# Fitting a nanobody to Spiroplasma tRNA(adenine(34)) deaminase

A helical phenylalanine near the C-terminus marked this site on the target, Spiroplasma tRNA(adenine(34)) deaminase, offering a ring for packing and a backbone for hydrogen bonding. All structures and binding outcomes were computed, not measured.

Target: MNNKEEIFQKLYSLVRNAAKKDSVPIAAIVSNKKGEIIGIGQNKTNKNIVTSHAEIYAINQACKKIKASKLQDCTIWITVEPCMMCLGAIINAGIKKINYYLENEKFGFVKSNHTFDLSKMTIHKINDNKEKNDLKNIMQGFFLKLR

Starting nanobody: QVQLVESGGGPVEAGGSLRLSCAASGRTSSISNMAWFRQAPGKEREFLSVLLLQFNLTSIADSVKGRFTMSRDPAKITVYLQMNGLKPEDTAVYYCAALRGGFASGAIRPETYDDWGQGTQVTVSS

Backbone model:
């Protein structure tokens, strides 16, 4: 299993856990330049806190683990295209590599960003159909489940 | 405040097709989900389909999967329900519903939705 596959399996586990806890199934991982996972986060919308986004938790955990406020050589992996709040946090952390799987049509940075210069960043929408479908299935199942 | 207006209902022969429309107006930027429900006489409202606007994802109830399809107009908040292979048991009032604000699980529950249309009658003759 290569490093990207290992990261996806962890993301998948995190979104399943978020769904079990009645939170929108979105997850994020920060990896260092060796490819080691140093921060994880899952969405916690069940906490009724506006900033409880997976990306924020992953960034904060990574900073805490390396005891620094900058993550310059790190990569962030996110199941859904980050919003402008999370894009700002990613930039503020010095992260220059963003990988995401699903588009965020309403709140994603791709259509919303008119301010940040992203030309020095590596931003990759991952197009693995099986992985994208696995994440879509969890998202659809979450919204269909009766509570 | 959001207003929803359904259209496209009416009589149809068994095996036929209908396309329902739901036009949203008012504070439509606040809508996060749009859904179709139906209510046959003497029965509770039954979930049919939902569109998650943020992710542009639809889900269809198992009871109508393969026959009904939900879609949207990209230029405005209008959703459609394409109904094929209609049967007499599909006879019902069809309702459009909208959830405003953030995310909520339980999209199949009528109580989840904030705004409802007046409904459009679909009558399938045998």
């Amino acid at each position: 299993m290569n490093n990207k596959e290992e990261i996806f399996q962890k993301l998948y586990s995190l979104v399943r856990n978020a769904a079990k806890k009645d939170s929108v199934p979105i997850a994020a991982i920060v990896s260092n330049k060796k490819g080691e996972i140093i921060g994880i986060g899952q969405n916690k919308t069940n906490k009724n806190i506006v900033t409880s986004h997976a990306e924020i938790y992953a960034i904060n955990q990574a900073c805490k683990k390396i005891k620094a406020s900058k993550l310059q050589d790190c990569t962030i992996w996110i199941t859904v295209e980050p919003c402008m709040m999370c894009l700002g946090a990613i930039i503020n952390a010095g992260i220059k590599k963003i990988n995401y799987y699903l588009e965020n049509e309403k709140f994603g940075f791709v259509k919303s960003n008119h301010t940040f210069d992203l030309s020095k960043m590596t931003i990759h929408k991952i197009n693995d159909n099986k992985e994208k479908n696995d994440l879509k299935n969890i998202m659809q199942g979450f919204f269909l489940k009766l509570r | 405040q959001v207003q929803l207006v359904e259209s496209g209902g009416g009589p149809v022969e068994a095996g036929g097709s209908l396309r329902l429309s739901c036009a949203a107006s008012g504070r439509t930027s606040s809508i996060s989900n749009m859904a179709w429900f139906r209510q046959a006489p003497g029965k509770e409202r039954e979930f049919l389909s939902v569109l998650l606007l943020q992710f542009n994802l639809t889900s269809i109830a198992d009871s109508v999967k393969g026959r009904f399809t939900m879609s949207r107009d990209p230029a405005k908040i209008t959703v459609y329900l394409q109904m094929n292979g209609l049967k007499p048991e599909d006879t019902a009032v069809y309702y459009c519903a909208a959830l405003r604000g953030g995310f909520a699980s339980g999209a199949i529950r009528p109580e989840t939705y904030d705004d409802w249309g007046q409904g459009t009658q679909v009558t399938v003759s045998s």

Numbering ran sequentially along each chain, without an antibody scheme. The binder's CDR2 and CDR3 loops met at target Phe143. Each trial altered the best design so far, called the template.

## Trial 1: L57Q

L57Q was predicted to bind far worse than the template. In CDR2, Leu57 had rested against target Lys136, Met139 and Gln140; the variant could not be placed reliably. A polar amide probably suited this helical surface poorly.

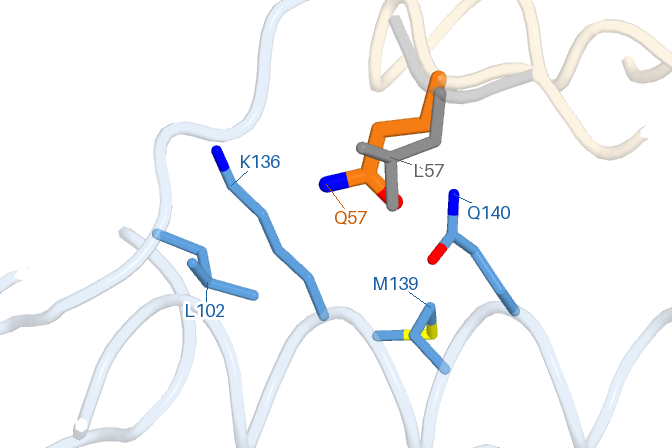
L57Q overlaid on the earlier pose, old side chain gray and new orange, with target Leu102, Lys136, Met139 and Gln140 in blue. Each close-up shows one of several predicted models, with close polar atoms joined by dashes; the text goes by what most predictions agree on, which may be fewer bonds.

## Trial 2: F103L and A104R

F103L with A104R gave a predicted improvement and became the template. In CDR3, Leu103 retained phenylalanine's hydrophobic contacts with target Val24 and Phe143, while Arg104, like alanine, only grazed Phe143. These contacts did not explain the gain.

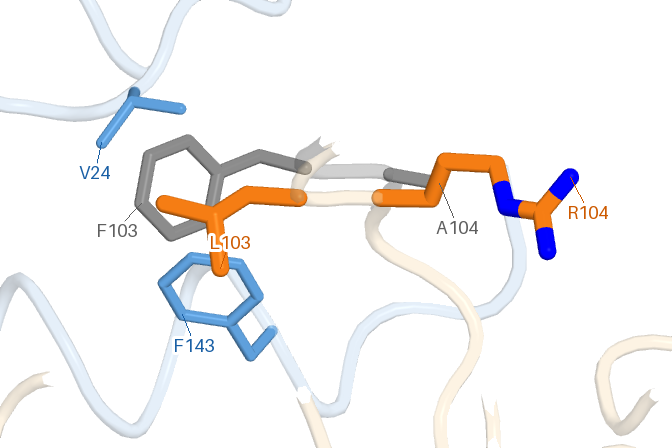
F103L and A104R with target Val24 and Phe143.

## Trial 3: S30W and Q54N

Given S30W and Q54N, expected binding was diminished. CDR1 position 30 still only brushed target Lys106. In CDR2, Asn54 kept the backbone bond to target Glu105 but lost glutamine's hydrogen bond and packing with target Asn104. The shorter amide may have fallen short, though it was not tested alone.

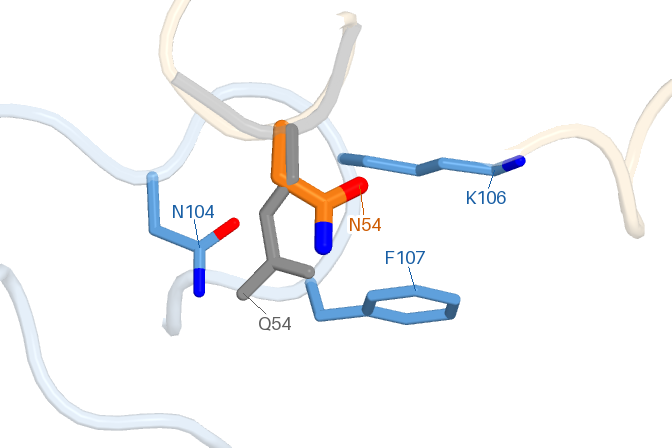
Q54N with target Asn104, Lys106 and Phe107.

## Trial 4: I31L and G106P

The computed effect of I31L with G106P was strongly unfavorable. CDR1 position 31 kept its backbone bond to target Lys106. CDR3's Gly106 had bonded to the backbones of target Phe143 and Lys145; proline, lacking an amide hydrogen, instead leaned on target Leu146. Binder Ser105 and Ile108 also lost packing, suggesting a distorted loop.

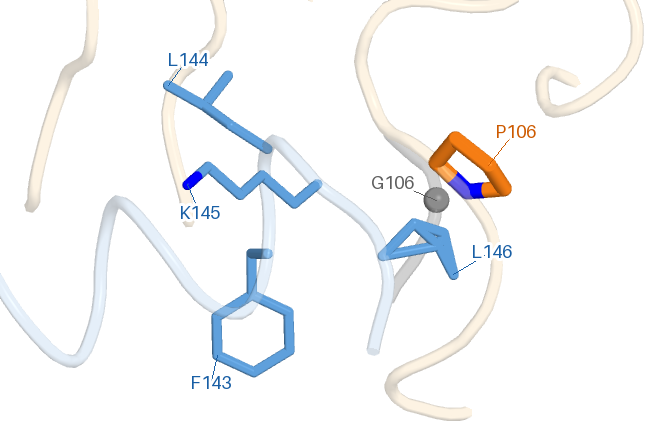
G106P with target Phe143, Leu144, Lys145 and Leu146.

## Trial 5: G106K

G106K was predicted to be detrimental. Lysine reached target Arg147, bonding to its backbone, but both of glycine's backbone bonds disappeared and binder Arg109 left target Leu146. The close backbone approach probably depended on glycine's small size and flexibility.

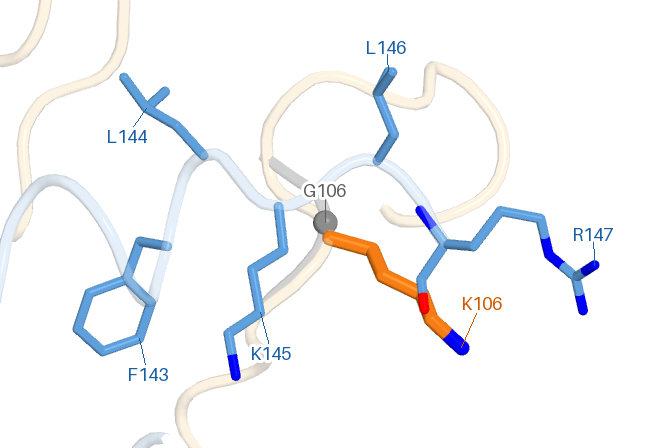
G106K with target Phe143, Leu144, Lys145, Leu146 and Arg147.

## Trial 6: S30A, F55Q, S59Q and R109S

Together, S30A, F55Q, S59Q and R109S were modelled as far worse, with no dependable binding arrangement. Binder Ser30 had been peripheral, but CDR2's Phe55 had contacted target Val80, Met139 and Phe143. Framework Ser59 and CDR3's Arg109 had met target Leu144 and Leu146, respectively. Lost hydrophobic packing was a plausible cause, but no substitution was isolated.

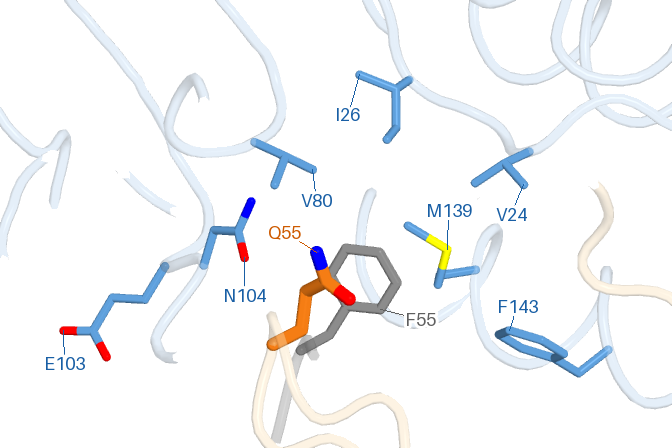
F55Q with target residues including Val80, Met139 and Phe143.

## Trial 7: G106K and I108D

G106K with I108D brought a large predicted regression. Both new residues touched target Leu146, but glycine's backbone bonds vanished, along with binder Ile108's contact with target Leu144 and other CDR3 packing. Since G106K alone had cost less, a carboxylate beside the target's leucines probably added harm.

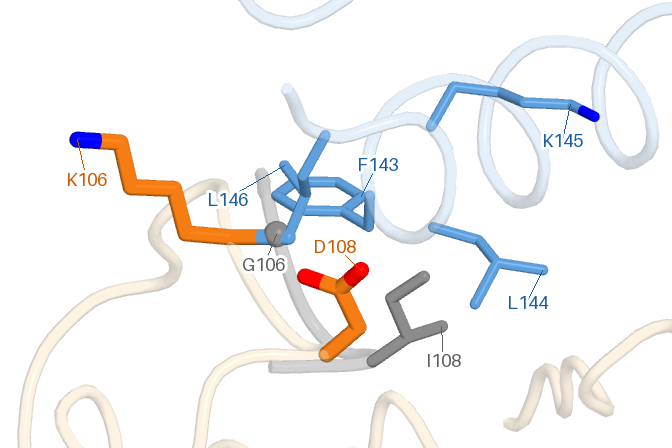
G106K and I108D with target Phe143, Leu144, Lys145 and Leu146.

## Trial 8: L57G

With L57G, expected binding fell sharply, and no reliable complex emerged. Glycine removed the side chain that had covered target Lys136, Met139 and Gln140. Alongside L57Q, this suggested a need for nonpolar bulk here.

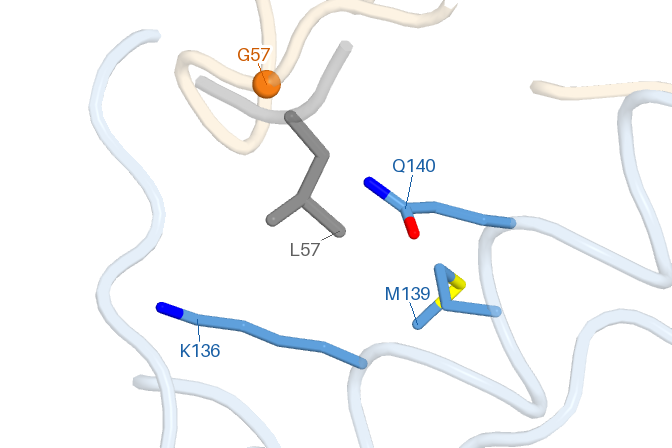
L57G with target Lys136, Met139 and Gln140.

## Trial 9: S32E and F55E

S32E with F55E had a very unfavorable predicted effect, leaving the binder's placement uncertain. CDR1's Ser32 had only skimmed target Lys106, whereas binder Phe55 had lain against target Val80, Met139 and Phe143. Burying a charge there was probably costly, although S32E could have contributed.

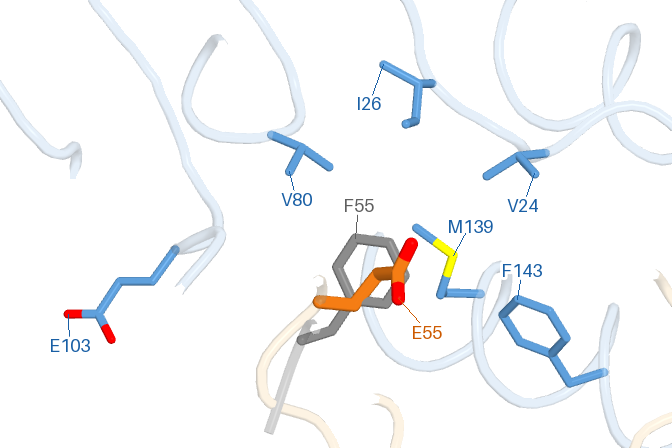
F55E with target residues including Val80, Met139 and Phe143.

## Trial 10: F55M and G106S

F55M with G106S was expected to be highly detrimental, and yielded no convincing complex. Methionine preserved hydrophobicity but lacked the ring that had met target Val80, Met139 and Phe143. Serine added a side chain where glycine had approached the target backbone. Either could have spoiled the fit.

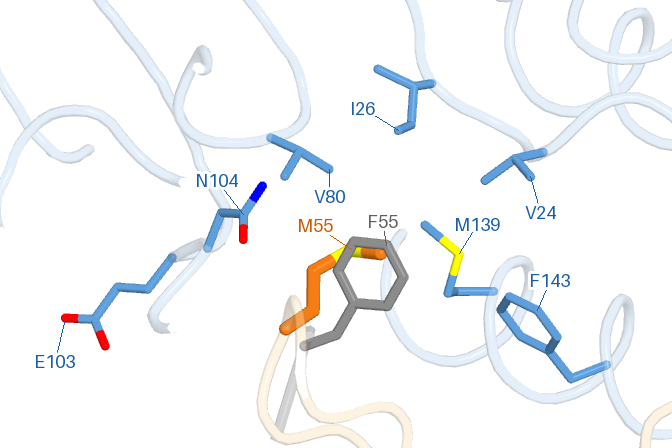
F55M with target residues including Val80, Met139 and Phe143.

## Trial 11: L52R and L57S

L52R with L57S was computed to bind far worse, and could not be positioned with confidence. In CDR2, arginine replaced a leucine touching target Phe143, and serine replaced the one over target Met139. The result fitted the apparent need for nonpolar bulk at binder position 57, without separating the substitutions.

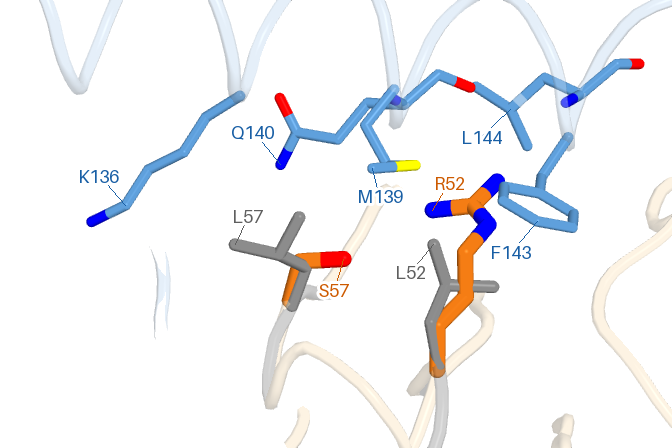
L57S and L52R overlaid on the earlier pose, with target Lys136, Met139, Gln140, Phe143 and Leu144.

## Trial 12: R104H

R104H was a predicted step back from the template. Histidine, like arginine, scarcely reached target Phe143, so the contacts left this preference unexplained.

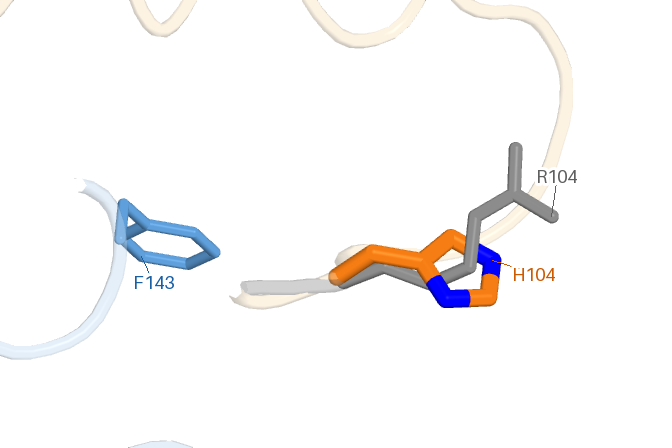
R104H with target Phe143.

## Trial 13: N33A, L52I, S105T and A107L

Given N33A, L52I, S105T and A107L, expected binding improved, and all four entered the template. CDR1 position 33 made no lasting target contact, and Ile52 kept leucine's packing against target Phe143. In CDR3, Thr105 retained contacts with target Phe142 and Lys145, adding Phe143 and a hydrogen bond to Arg147's backbone. Binder Leu107 kept its backbone bond while shifting its packing from target Leu144 to Phe143.

Fuller coverage of that ring may have outweighed losses at target Val24, Lys106 and Leu144, but no single substitution could be credited.

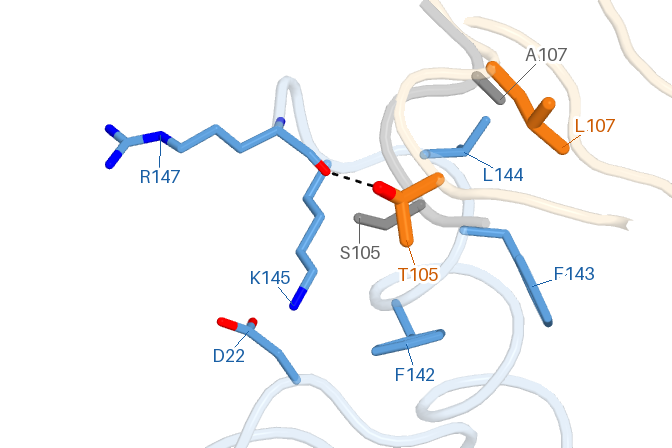
S105T and A107L with target residues including Phe142, Phe143, Lys145 and Arg147.

## Trial 14: R104W and R109W

The modelled effect of R104W with R109W was severely unfavorable, with no trustworthy placement. Binder Arg104 had hardly contacted the target, but Arg109 had lain against target Leu146 and bonded to its backbone. Added bulk or lost charge at either position might have been responsible.

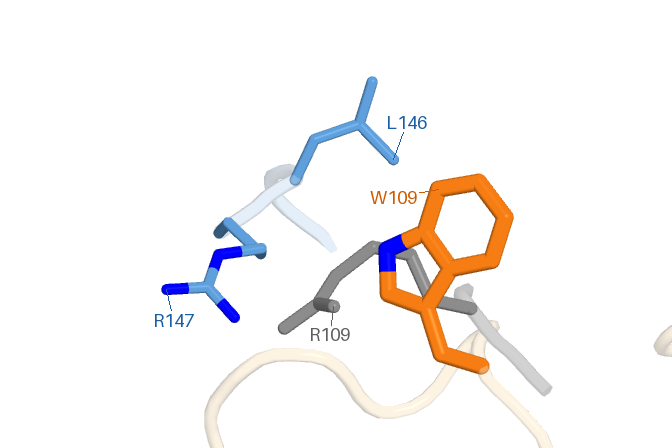
R109W with target Leu146 and Arg147.

## Trial 15: L99G

L99G was predicted to be beneficial and was kept. Neither residue at this CDR3 position contacted the target consistently. Elsewhere, binder Phe55 gained contact with target Ile26, while binder Thr105 lost target Lys145. The benefit was presumably indirect, perhaps through loop adjustment.

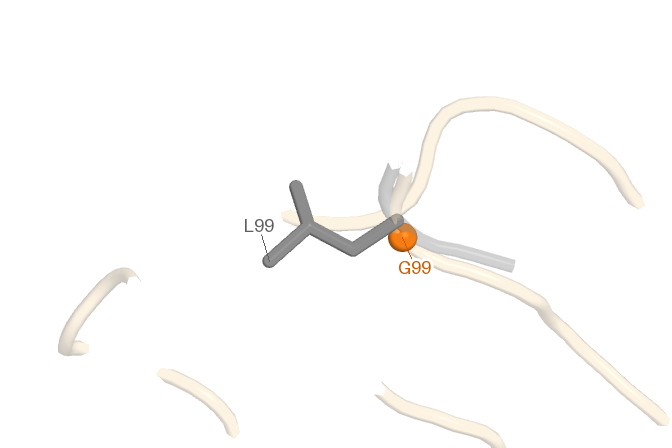
L99G, with no target residue near enough to draw.

## The final design and the target's preferences

The best design came from trial 15 and carried N33A, L52I, L99G, F103L, A104R, S105T and A107L. It was predicted to bind far better than the start, with moderate confidence in its interface.

Final nanobody: QVQLVESGGGPVEAGGSLRLSCAASGRTSSISAMAWFRQAPGKEREFLSVLILQFNLTSIADSVKGRFTMSRDPAKITVYLQMNGLKPEDTAVYYCAAGRGGLRTGLIRPETYDDWGQGTQVTVSS

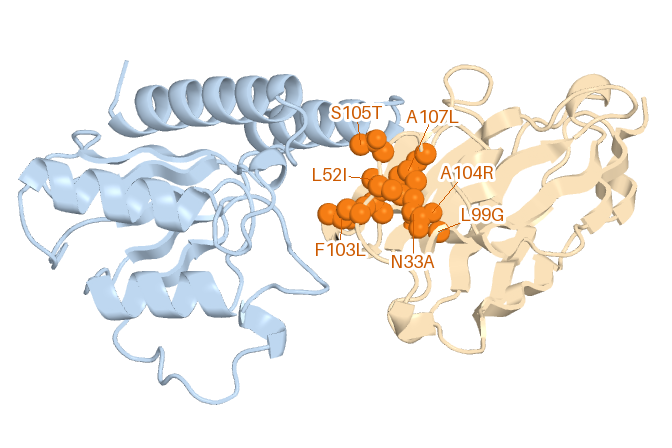
The final complex, target pale blue and binder pale orange, with side chains that differ from the start as orange spheres.

The predictions favored hydrophobic packing supported by backbone hydrogen bonds. In CDR2, that meant aromatic Phe55 against target Ile26, Val80, Met139 and Phe143, nonpolar Leu57 along the target helix, and Gln54, long enough to reach target Asn104. Binder Ile52, Leu103, Thr105 and Leu107 surrounded target Phe143 with aliphatic surface. Binder Gly106 and Leu107 supplied backbone bonds, while Arg109 lay against target Leu146.

The clearest things to avoid were polar or tiny residues at binder position 57 and replacement of Gly106. The predictions also disfavored shortening Gln54, replacing Phe55 or Arg109, and placing an acid at binder position 108, although that evidence came only from combined substitutions.